The target is a DUF3168 domain-containing protein from Cetobacterium.

Target sequence: MIKEIAKLLNESELGYLASLGYSSEKSEGIFILDTNSQGVTNTSIEDSIQILVQVNDLVMDPYLKAKEISERIISILKEETGAYQVRSRYVGANSTLQIFSINFKIGGVR

Starting nanobody, numbered sequentially along the chain: DVQLQESGGGSVQAGGSLTLSCTASGLNFPFTRLGWYRQAPGKERELIATIRANGKADYKDSVQGRFIITRDNTGDNTKSTVTLQMNRLKPEDTAVYYCNTYNLVTKEQTWGQGTRVTVSS

In silico complex, binder last:
Amino acid sequence: MIKEIAKLLNESELGYLASLGYSSEKSEGIFILDTNSQGVTNTSIEDSIQILVQVNDLVMDPYLKAKEISERIISILKEETGAYQVRSRYVGANSTLQIFSINFKIGGVR
Amino acid sequence: DVQLQESGGGSVQAGGSLTLSCTASGLNFPFTRLGWYRQAPGKERELIATIRANGKADYKDSVQGRFIITRDNTGDNTKSTVTLQMNRLKPEDTAVYYCNTYNLVTKEQTWGQGTRVTVSS
């Protein structure tokens, strides 16, 4: 699921690269993590996914920018995909980064 | 890959109802939009209804309120049934109706073979 989500987000002109996994605590970007996967049937699964939106404080209004990107991601997930239980929160600042977390579930096939 | 099987077409008098069905297999369900197109003789194929993975439906104005698209993904994410309930049919609804899938990630489309609907006055 995370590969498909990354491709969809990278085609959505969000201004930041959506990457698989979390490679650096100090990099701005959009990071997609598969936090849990479990079987629903013999041929279907449910993934729990976290998206981190990290914007550096060197950008004008980094909190508002991170929030705007997060709202656009939530809209794409809710309106275009089969994602459900979509929740977001402001994580806070980490060093020079403003961080939002988006957590959701999505069904797939094995 | 994606396989489509349509059914439910036929002939009906004006004011009648028909239900079209399309079973799609091989889907990446959460990223697949399903829909119905139609093509009347001598006209271009037109989109008439779509349904997203989240169940949100959109309709062309000419069928809004008369046609209902539904999507059943019960049990297995590899297979979906999309249904078009057509009510208060008019002679101008006469066309070949096509089931369509659109993958949001790959941008690929898959088409059914078409099922003919004839509405007589």

Every structure and every effect on binding described here comes from computation, not from an experiment.

## Step 1: Position 56

Consider Lys56Thr in the binder's CDR2, which is predicted to worsen binding. Lys56 forms a salt bridge with the target's Glu79, and threonine is both short and uncharged. Losing that pairing is a plausible cause, but the variant yields no reliable pose, so we cannot inspect its contacts. We keep lysine.

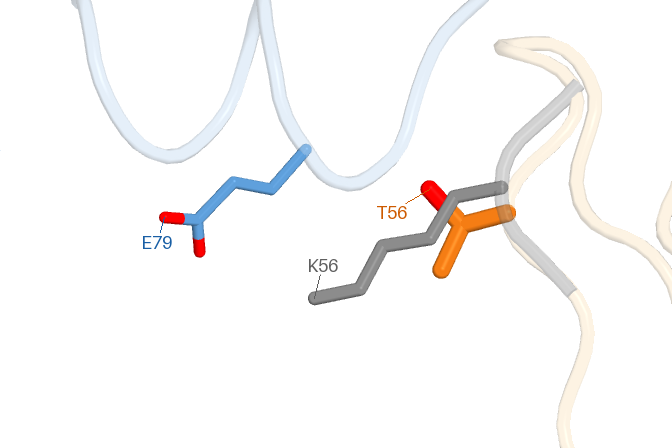
Lys56Thr near Glu79, with the old side chain gray, the new one orange and target residues blue. Only one of the repeated predictions is pictured each time, with dashes for its possible hydrogen bonds; the text counts only contacts that most of the models share.

## Step 2: Positions 29 and 107

Applied to the starting design, Phe29Trp/Lys107His strongly favors binding in the model. In CDR1, Phe29 has no consistent target contact, whereas the larger tryptophan reaches the target's Gly107, where the absence of a side chain lets a ring lie close to the backbone. In CDR3, His107 replaces the lysine's salt bridge to the target's Glu11 with a hydrogen bond. The binder's Arg52 also gains a salt bridge to Glu79, while its Asn77 leaves Ser44.

This step alone cannot divide the credit. Both changes go into our working design.

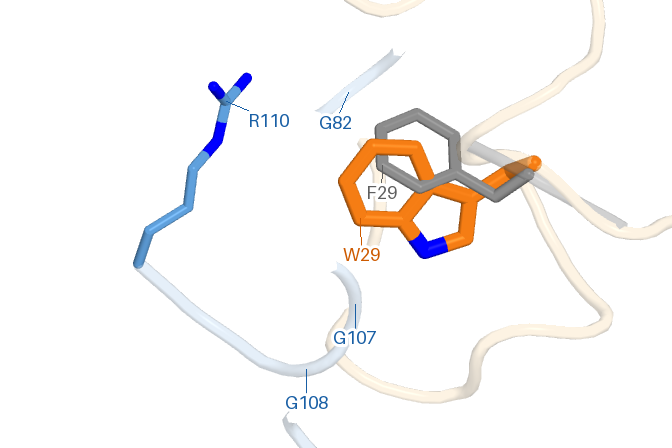
Phe29Trp beside the target's Gly82, Gly107, Gly108 and Arg110.

## Step 3: Position 105

Following Val105Leu in CDR3, we expect the target to be bound less well than by the working design. Both side chains rest against Glu4 and Lys7 on a target helix, but only with valine does the binder's backbone also hydrogen-bond to Lys7. The longer leucine may push the loop out of position, so valine stays.

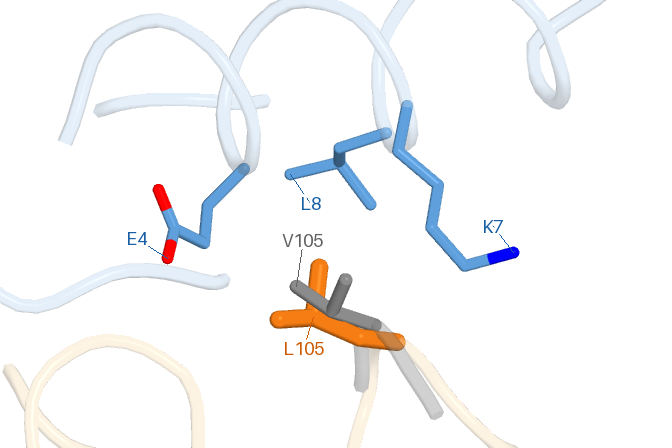
Val105Leu with the target's Glu4, Lys7 and Leu8.

## Step 4: Positions 104 and 107

Leu104Trp/His107Phe, both in CDR3, greatly weakens predicted binding. In the working design, Leu104 lies against the target's Glu80 and His107 hydrogen-bonds to its Glu11. Phenylalanine cannot make that bond, and tryptophan may be too bulky. With no trustworthy pose and two changes at once, we cannot assign blame, and we keep neither.

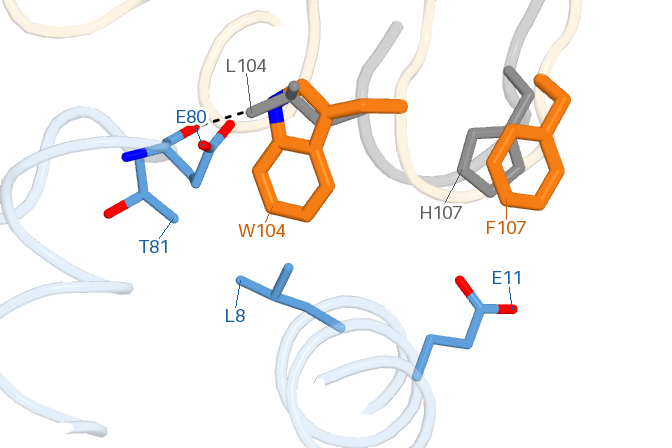
Leu104Trp/His107Phe near the target's Leu8, Glu11, Glu80 and Thr81.

## Step 5: Position 104

Introducing Leu104Tyr should, by this prediction, leave binding about where it is. Tyrosine still meets the target's Glu80, but its neighbors rearrange. The binder's Phe31 and Val105 gain contact with Leu8, and Arg52 settles against Glu79. Meanwhile, Arg33 and Arg52 lose their salt bridges to Glu80, and Arg52 loses its hydrogen bond to the Glu79 backbone. New packing seems to offset lost polar contacts, and we stay with leucine.

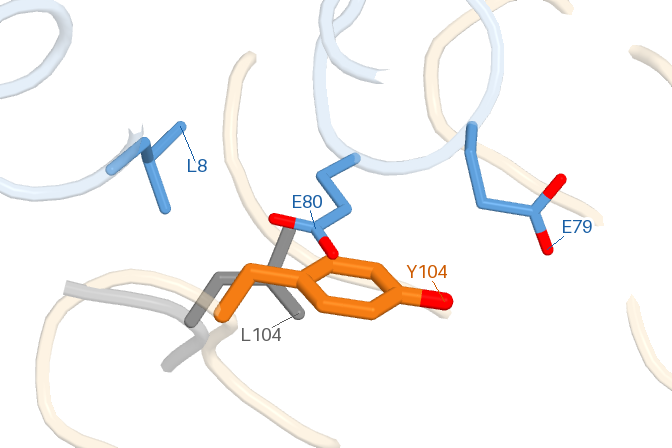
Leu104Tyr with the target's Leu8, Glu79 and Glu80.

## Step 6: Positions 28 and 53

Now consider Asn28Thr/Ala53Tyr, which is computed to worsen binding. In CDR1, Asn28 only grazes the target's Met1 and Glu4, and threonine just brushes Val109 instead. In CDR2, Ala53 sits against the target's Thr81, while tyrosine spreads across Glu80, Thr81 and Gly82 and makes a backbone hydrogen bond with Glu79.

Other contacts shift too: the binder's Pro30 moves onto Thr81, losing Met1 and its backbone hydrogen bond with Gly82, and Arg52 loses its bond to the Glu79 backbone. Either change could be responsible, and both are dropped.

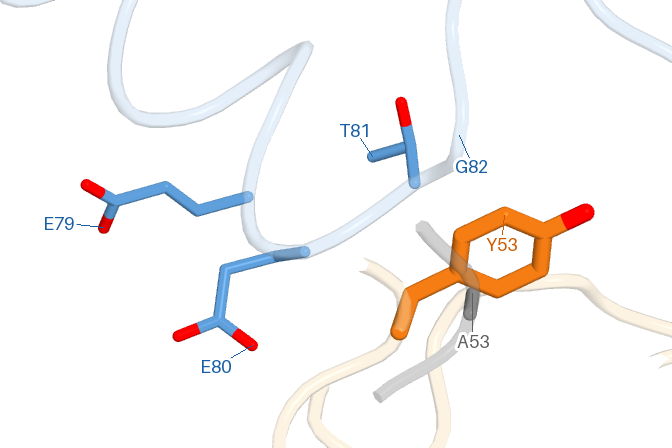
Ala53Tyr against the target's Glu79, Glu80, Thr81 and Gly82.

## Step 7: Position 104

Applied to the working design, Leu104Lys disfavors binding in the model. Lysine retains leucine's contact with the target's Glu80 and adds a salt bridge to it, but the binder's Arg52 loses its own bridge to that residue. The new charge appears to compete for a partner that is already taken, at the cost of a hydrophobic side chain.

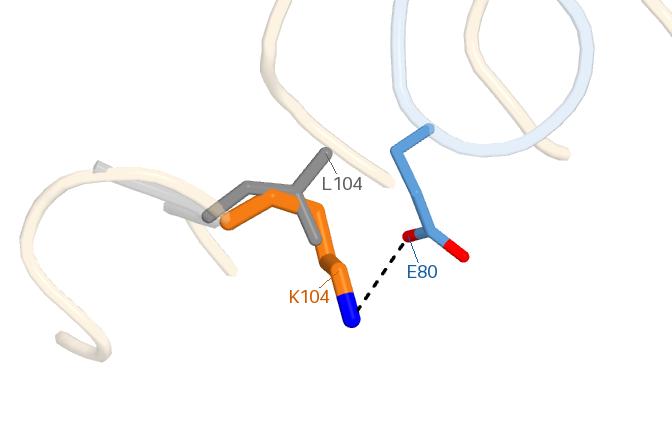
Leu104Lys beside the target's Glu80.

## Step 8: Position 104

Following Leu104Gly, the target is predicted to be held more weakly. With no side chain, this position loses its packing against the target's Glu80 and only skims Leu8. The binder's Arg52 again loses its bridge to Glu80. Glycine probably leaves a gap and loosens the loop, so leucine remains.

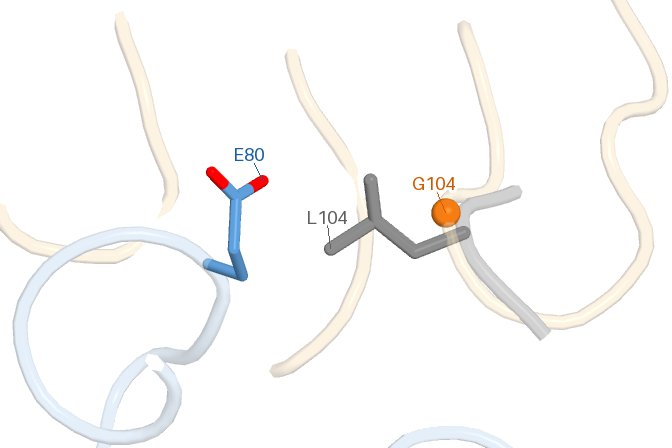
Leu104Gly beside the target's Glu80.

## Step 9: Position 52

Arg52Thr in CDR2 weakens modelled binding. Arginine forms salt bridges with the target's Glu79 and Glu80. Threonine touches both and keeps the hydrogen bond to the Glu79 backbone, but it offers no charge. The binder's Asn54 and Lys56 gain some packing, while Trp29 loses the target's Gly107. We keep arginine, since touching this acidic pair is apparently a poor substitute for balancing its charge.

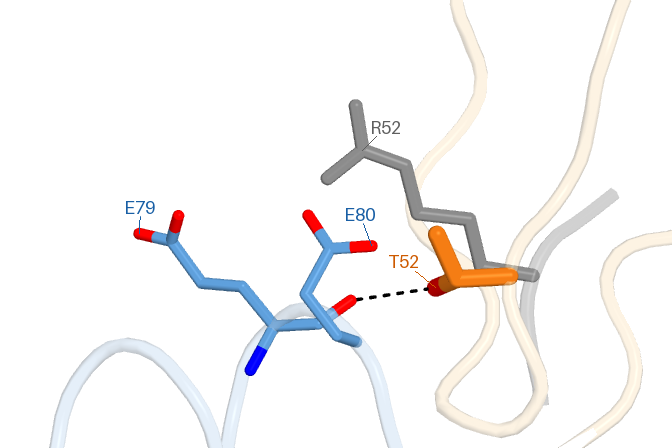
Arg52Thr with the target's Glu79 and Glu80.

## Step 10: Position 52

Introducing Arg52Lys is expected to leave binding essentially intact. Lysine gives up both of arginine's interactions with the target's Glu79 but preserves the salt bridge to Glu80. Set beside threonine, this suggests that the positive charge matters more than arginine's extra bonds. With nothing gained, arginine stays.

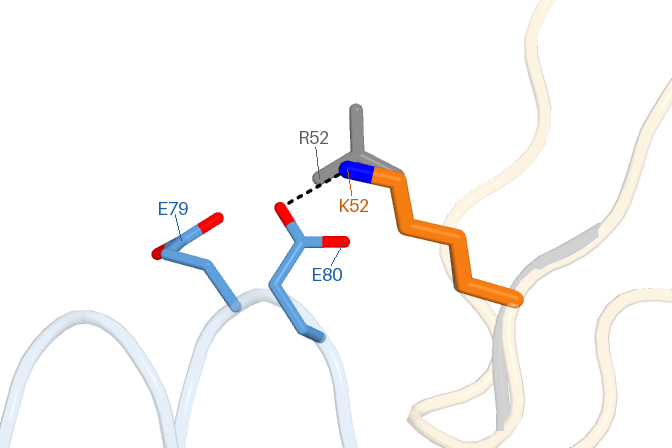
Arg52Lys with the target's Glu79 and Glu80.

## Step 11: Position 105

Take Val105Ser, which makes predicted binding much worse. Serine still touches the target's Glu4 but loses both the packing and the backbone hydrogen bond with Lys7. Farther away, despite a couple of new contacts, the binder's Trp29 leaves the target's Gly107, Pro30 leaves Met1, and Arg52 loses its bond to the Glu79 backbone. Both leucine and serine forfeit the Lys7 bond, so we keep valine, whose compact, branched shape may hold the loop in place.

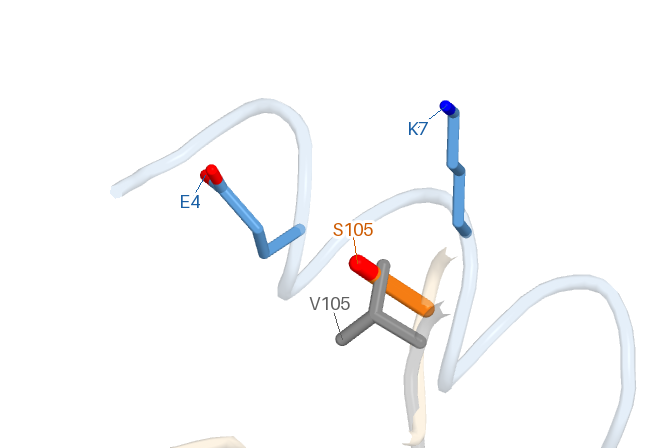
Val105Ser with the target's Glu4 and Lys7.

## Step 12: Position 104

Applied to the working design, Leu104Ile favors binding in the model. Isoleucine keeps the contact with the target's Glu80 and also reaches Leu8. It is the same size as leucine but branches closer to the backbone, which seems to add hydrophobic packing without disturbing the nearby salt bridges. Ile104 joins the working design.

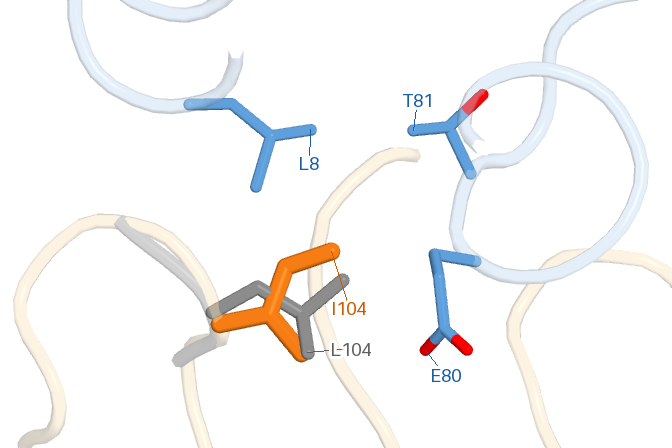
Leu104Ile among the target's Leu8, Glu80 and Thr81.

## Step 13: Position 31

Following Phe31Asn in CDR1, we expect the target to be bound far less well. Phe31 nestles among the target's Met1, Glu4, Ile5, Thr81 and Ile106, a largely hydrophobic patch that a small, polar asparagine is ill suited to fill. That explanation rests on the old contacts, because the variant has no dependable pose. Phenylalanine stays.

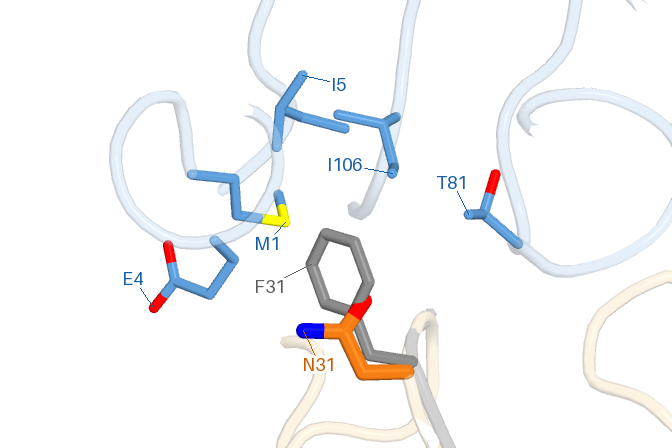
Phe31Asn laid onto the earlier design's pose, with the target's Met1, Glu4, Ile5, Thr81 and Ile106.

## Step 14: Position 28

Asn28Thr, now on its own, sharply weakens predicted binding. Asparagine's faint contact with the target's Met1 and Glu4 disappears. In the binder's framework, Asn77 shifts from the target's Ile45 to Ser44, and Asp76 gains a hydrogen bond to Thr43. These small differences do not explain so large a loss. We keep asparagine, which may help shape CDR1.

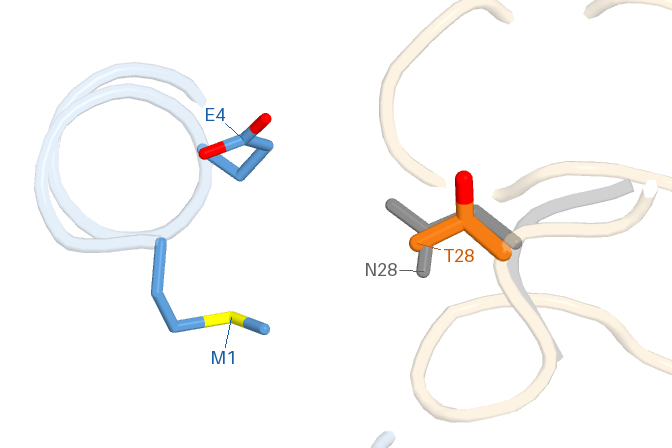
Asn28Thr near the target's Met1 and Glu4.

## Step 15: Position 52

Introducing Arg52Lys, this time with Ile104 present, again leaves computed binding about the same. Lysine holds the salt bridge to the target's Glu80 and lets go of Glu79. In the framework, Asp76 gains contact with the target's Thr43 and Asn77 loses its packing on Ile45. Either positive residue seems to serve, and we retain arginine.

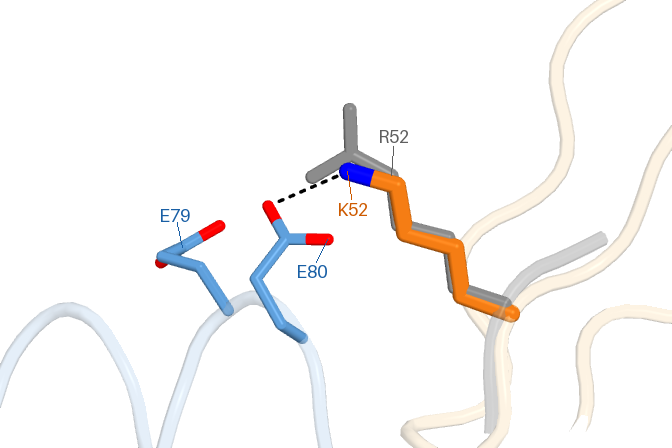
Arg52Lys beside the target's Glu79 and Glu80.

## Step 16: Position 53

Consider Ala53Pro, which is predicted to improve binding. Alanine touches only the target's Thr81, while proline's ring reaches Glu80 as well, with no contacts lost elsewhere. Proline also restricts the backbone and may hold CDR2 in a shape that suits this surface. We carry Pro53 forward.

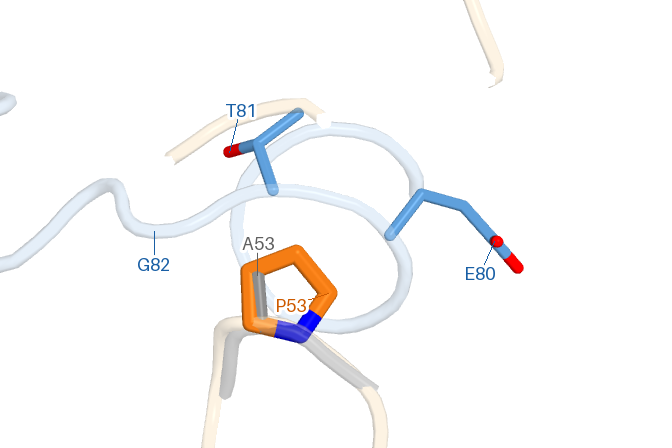
Ala53Pro against the target's Glu80, Thr81 and Gly82.

## Step 17: Position 28

Applied to the working design, Asn28Asp disfavors binding in the model. Aspartate has nearly the shape of asparagine, but it turns a glancing contact into a negative charge close to the target's Glu4. Repulsion probably outweighs a new contact between the binder's Thr74 and the target's Val109. Asparagine remains.

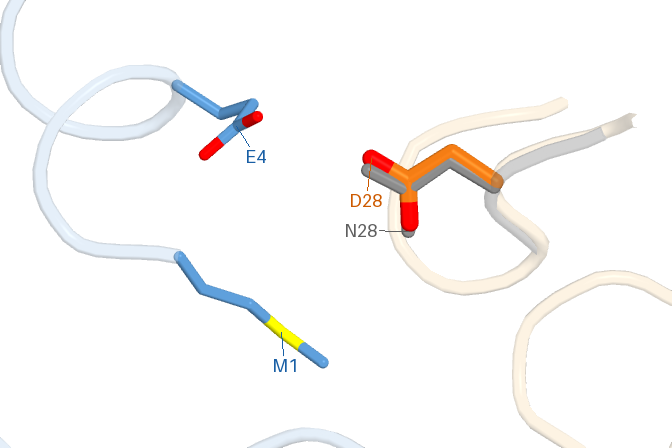
Asn28Asp near the target's Met1 and Glu4.

## Step 18: Position 29

Following the reversion Trp29Phe, the target is predicted to be bound much more weakly. Phenylalanine fails to keep tryptophan's contact with the target's Gly107, and the binder's Asn77 loses its hydrogen bonds to the backbone of Ile45 and Gly108. This isolates one half of step 2: tryptophan matters in its own right, perhaps by also steadying the neighboring framework loop. We keep it.

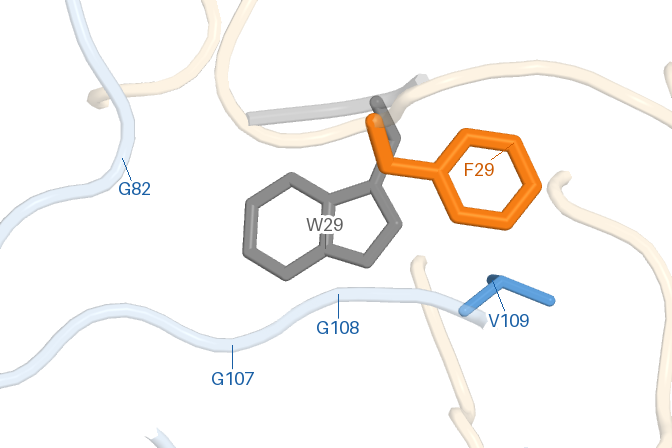
Trp29Phe with the target's Gly82, Gly107, Gly108 and Val109.

## Step 19: Position 53

Pro53Thr greatly weakens modelled binding. Threonine trades proline's packing against the target's Glu80 and Thr81 for hydrogen bonds to the backbone of Thr81 and Gly82. The binder's Asn77 gains contact with Ser44 and Gly108, but Trp29 comes off the target's Gly107. The new bonds may shift the binder away from a better overall fit, so proline stays.

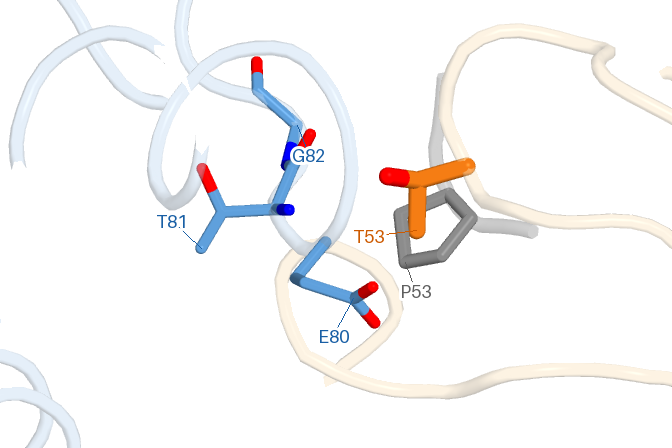
Pro53Thr with the target's Glu80, Thr81 and Gly82.

## What this target wants

The best design carries Phe29Trp/Ala53Pro/Leu104Ile/Lys107His. It has a confidently modelled interface and is predicted to bind far better than the starting nanobody.

Final sequence: DVQLQESGGGSVQAGGSLTLSCTASGLNWPFTRLGWYRQAPGKERELIATIRPNGKADYKDSVQGRFIITRDNTGDNTKSTVTLQMNRLKPEDTAVYYCNTYNIVTHEQTWGQGTRVTVSS

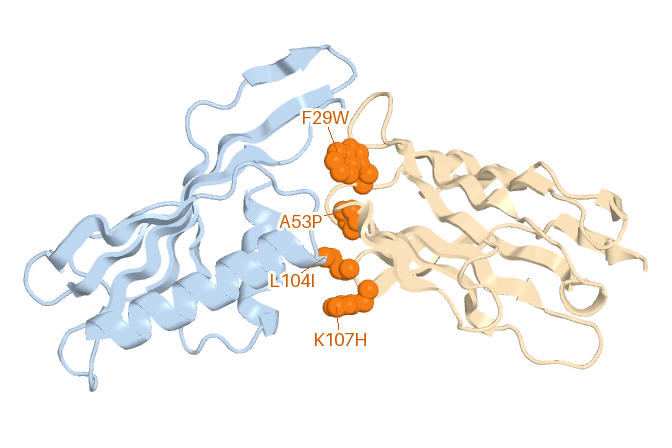
The whole final complex, with the target pale blue, the binder pale orange and side chains that differ from the start as orange spheres.

In CDR1, the predictions favor large aromatic side chains: Phe31 in the hydrophobic patch around the target's Met1, Ile5 and Ile106, and Trp29 against its Gly107. Between them, Pro30 makes a backbone hydrogen bond with the target's Gly82.

Facing the target's Glu79 and Glu80, they favor positive charge, supplied by Arg33, Lys56 and either arginine or lysine at 52, with a compact proline at 53. In CDR3, they favor precisely sized, branched hydrophobic residues: Ile104 between the target's Leu8 and Glu80, and Val105 against its Glu4 and Lys7. His107 hydrogen-bonds to the target's Glu11, though its own contribution is never isolated.

The predictions argue against threonine at binder positions 52, 53 and 56, smaller side chains at 29 and 31, lysine or glycine at 104, and leucine or serine at 105. They also favor leaving Asn28 alone, however little of the target it touches, and keeping negative charge away from the target's Glu4.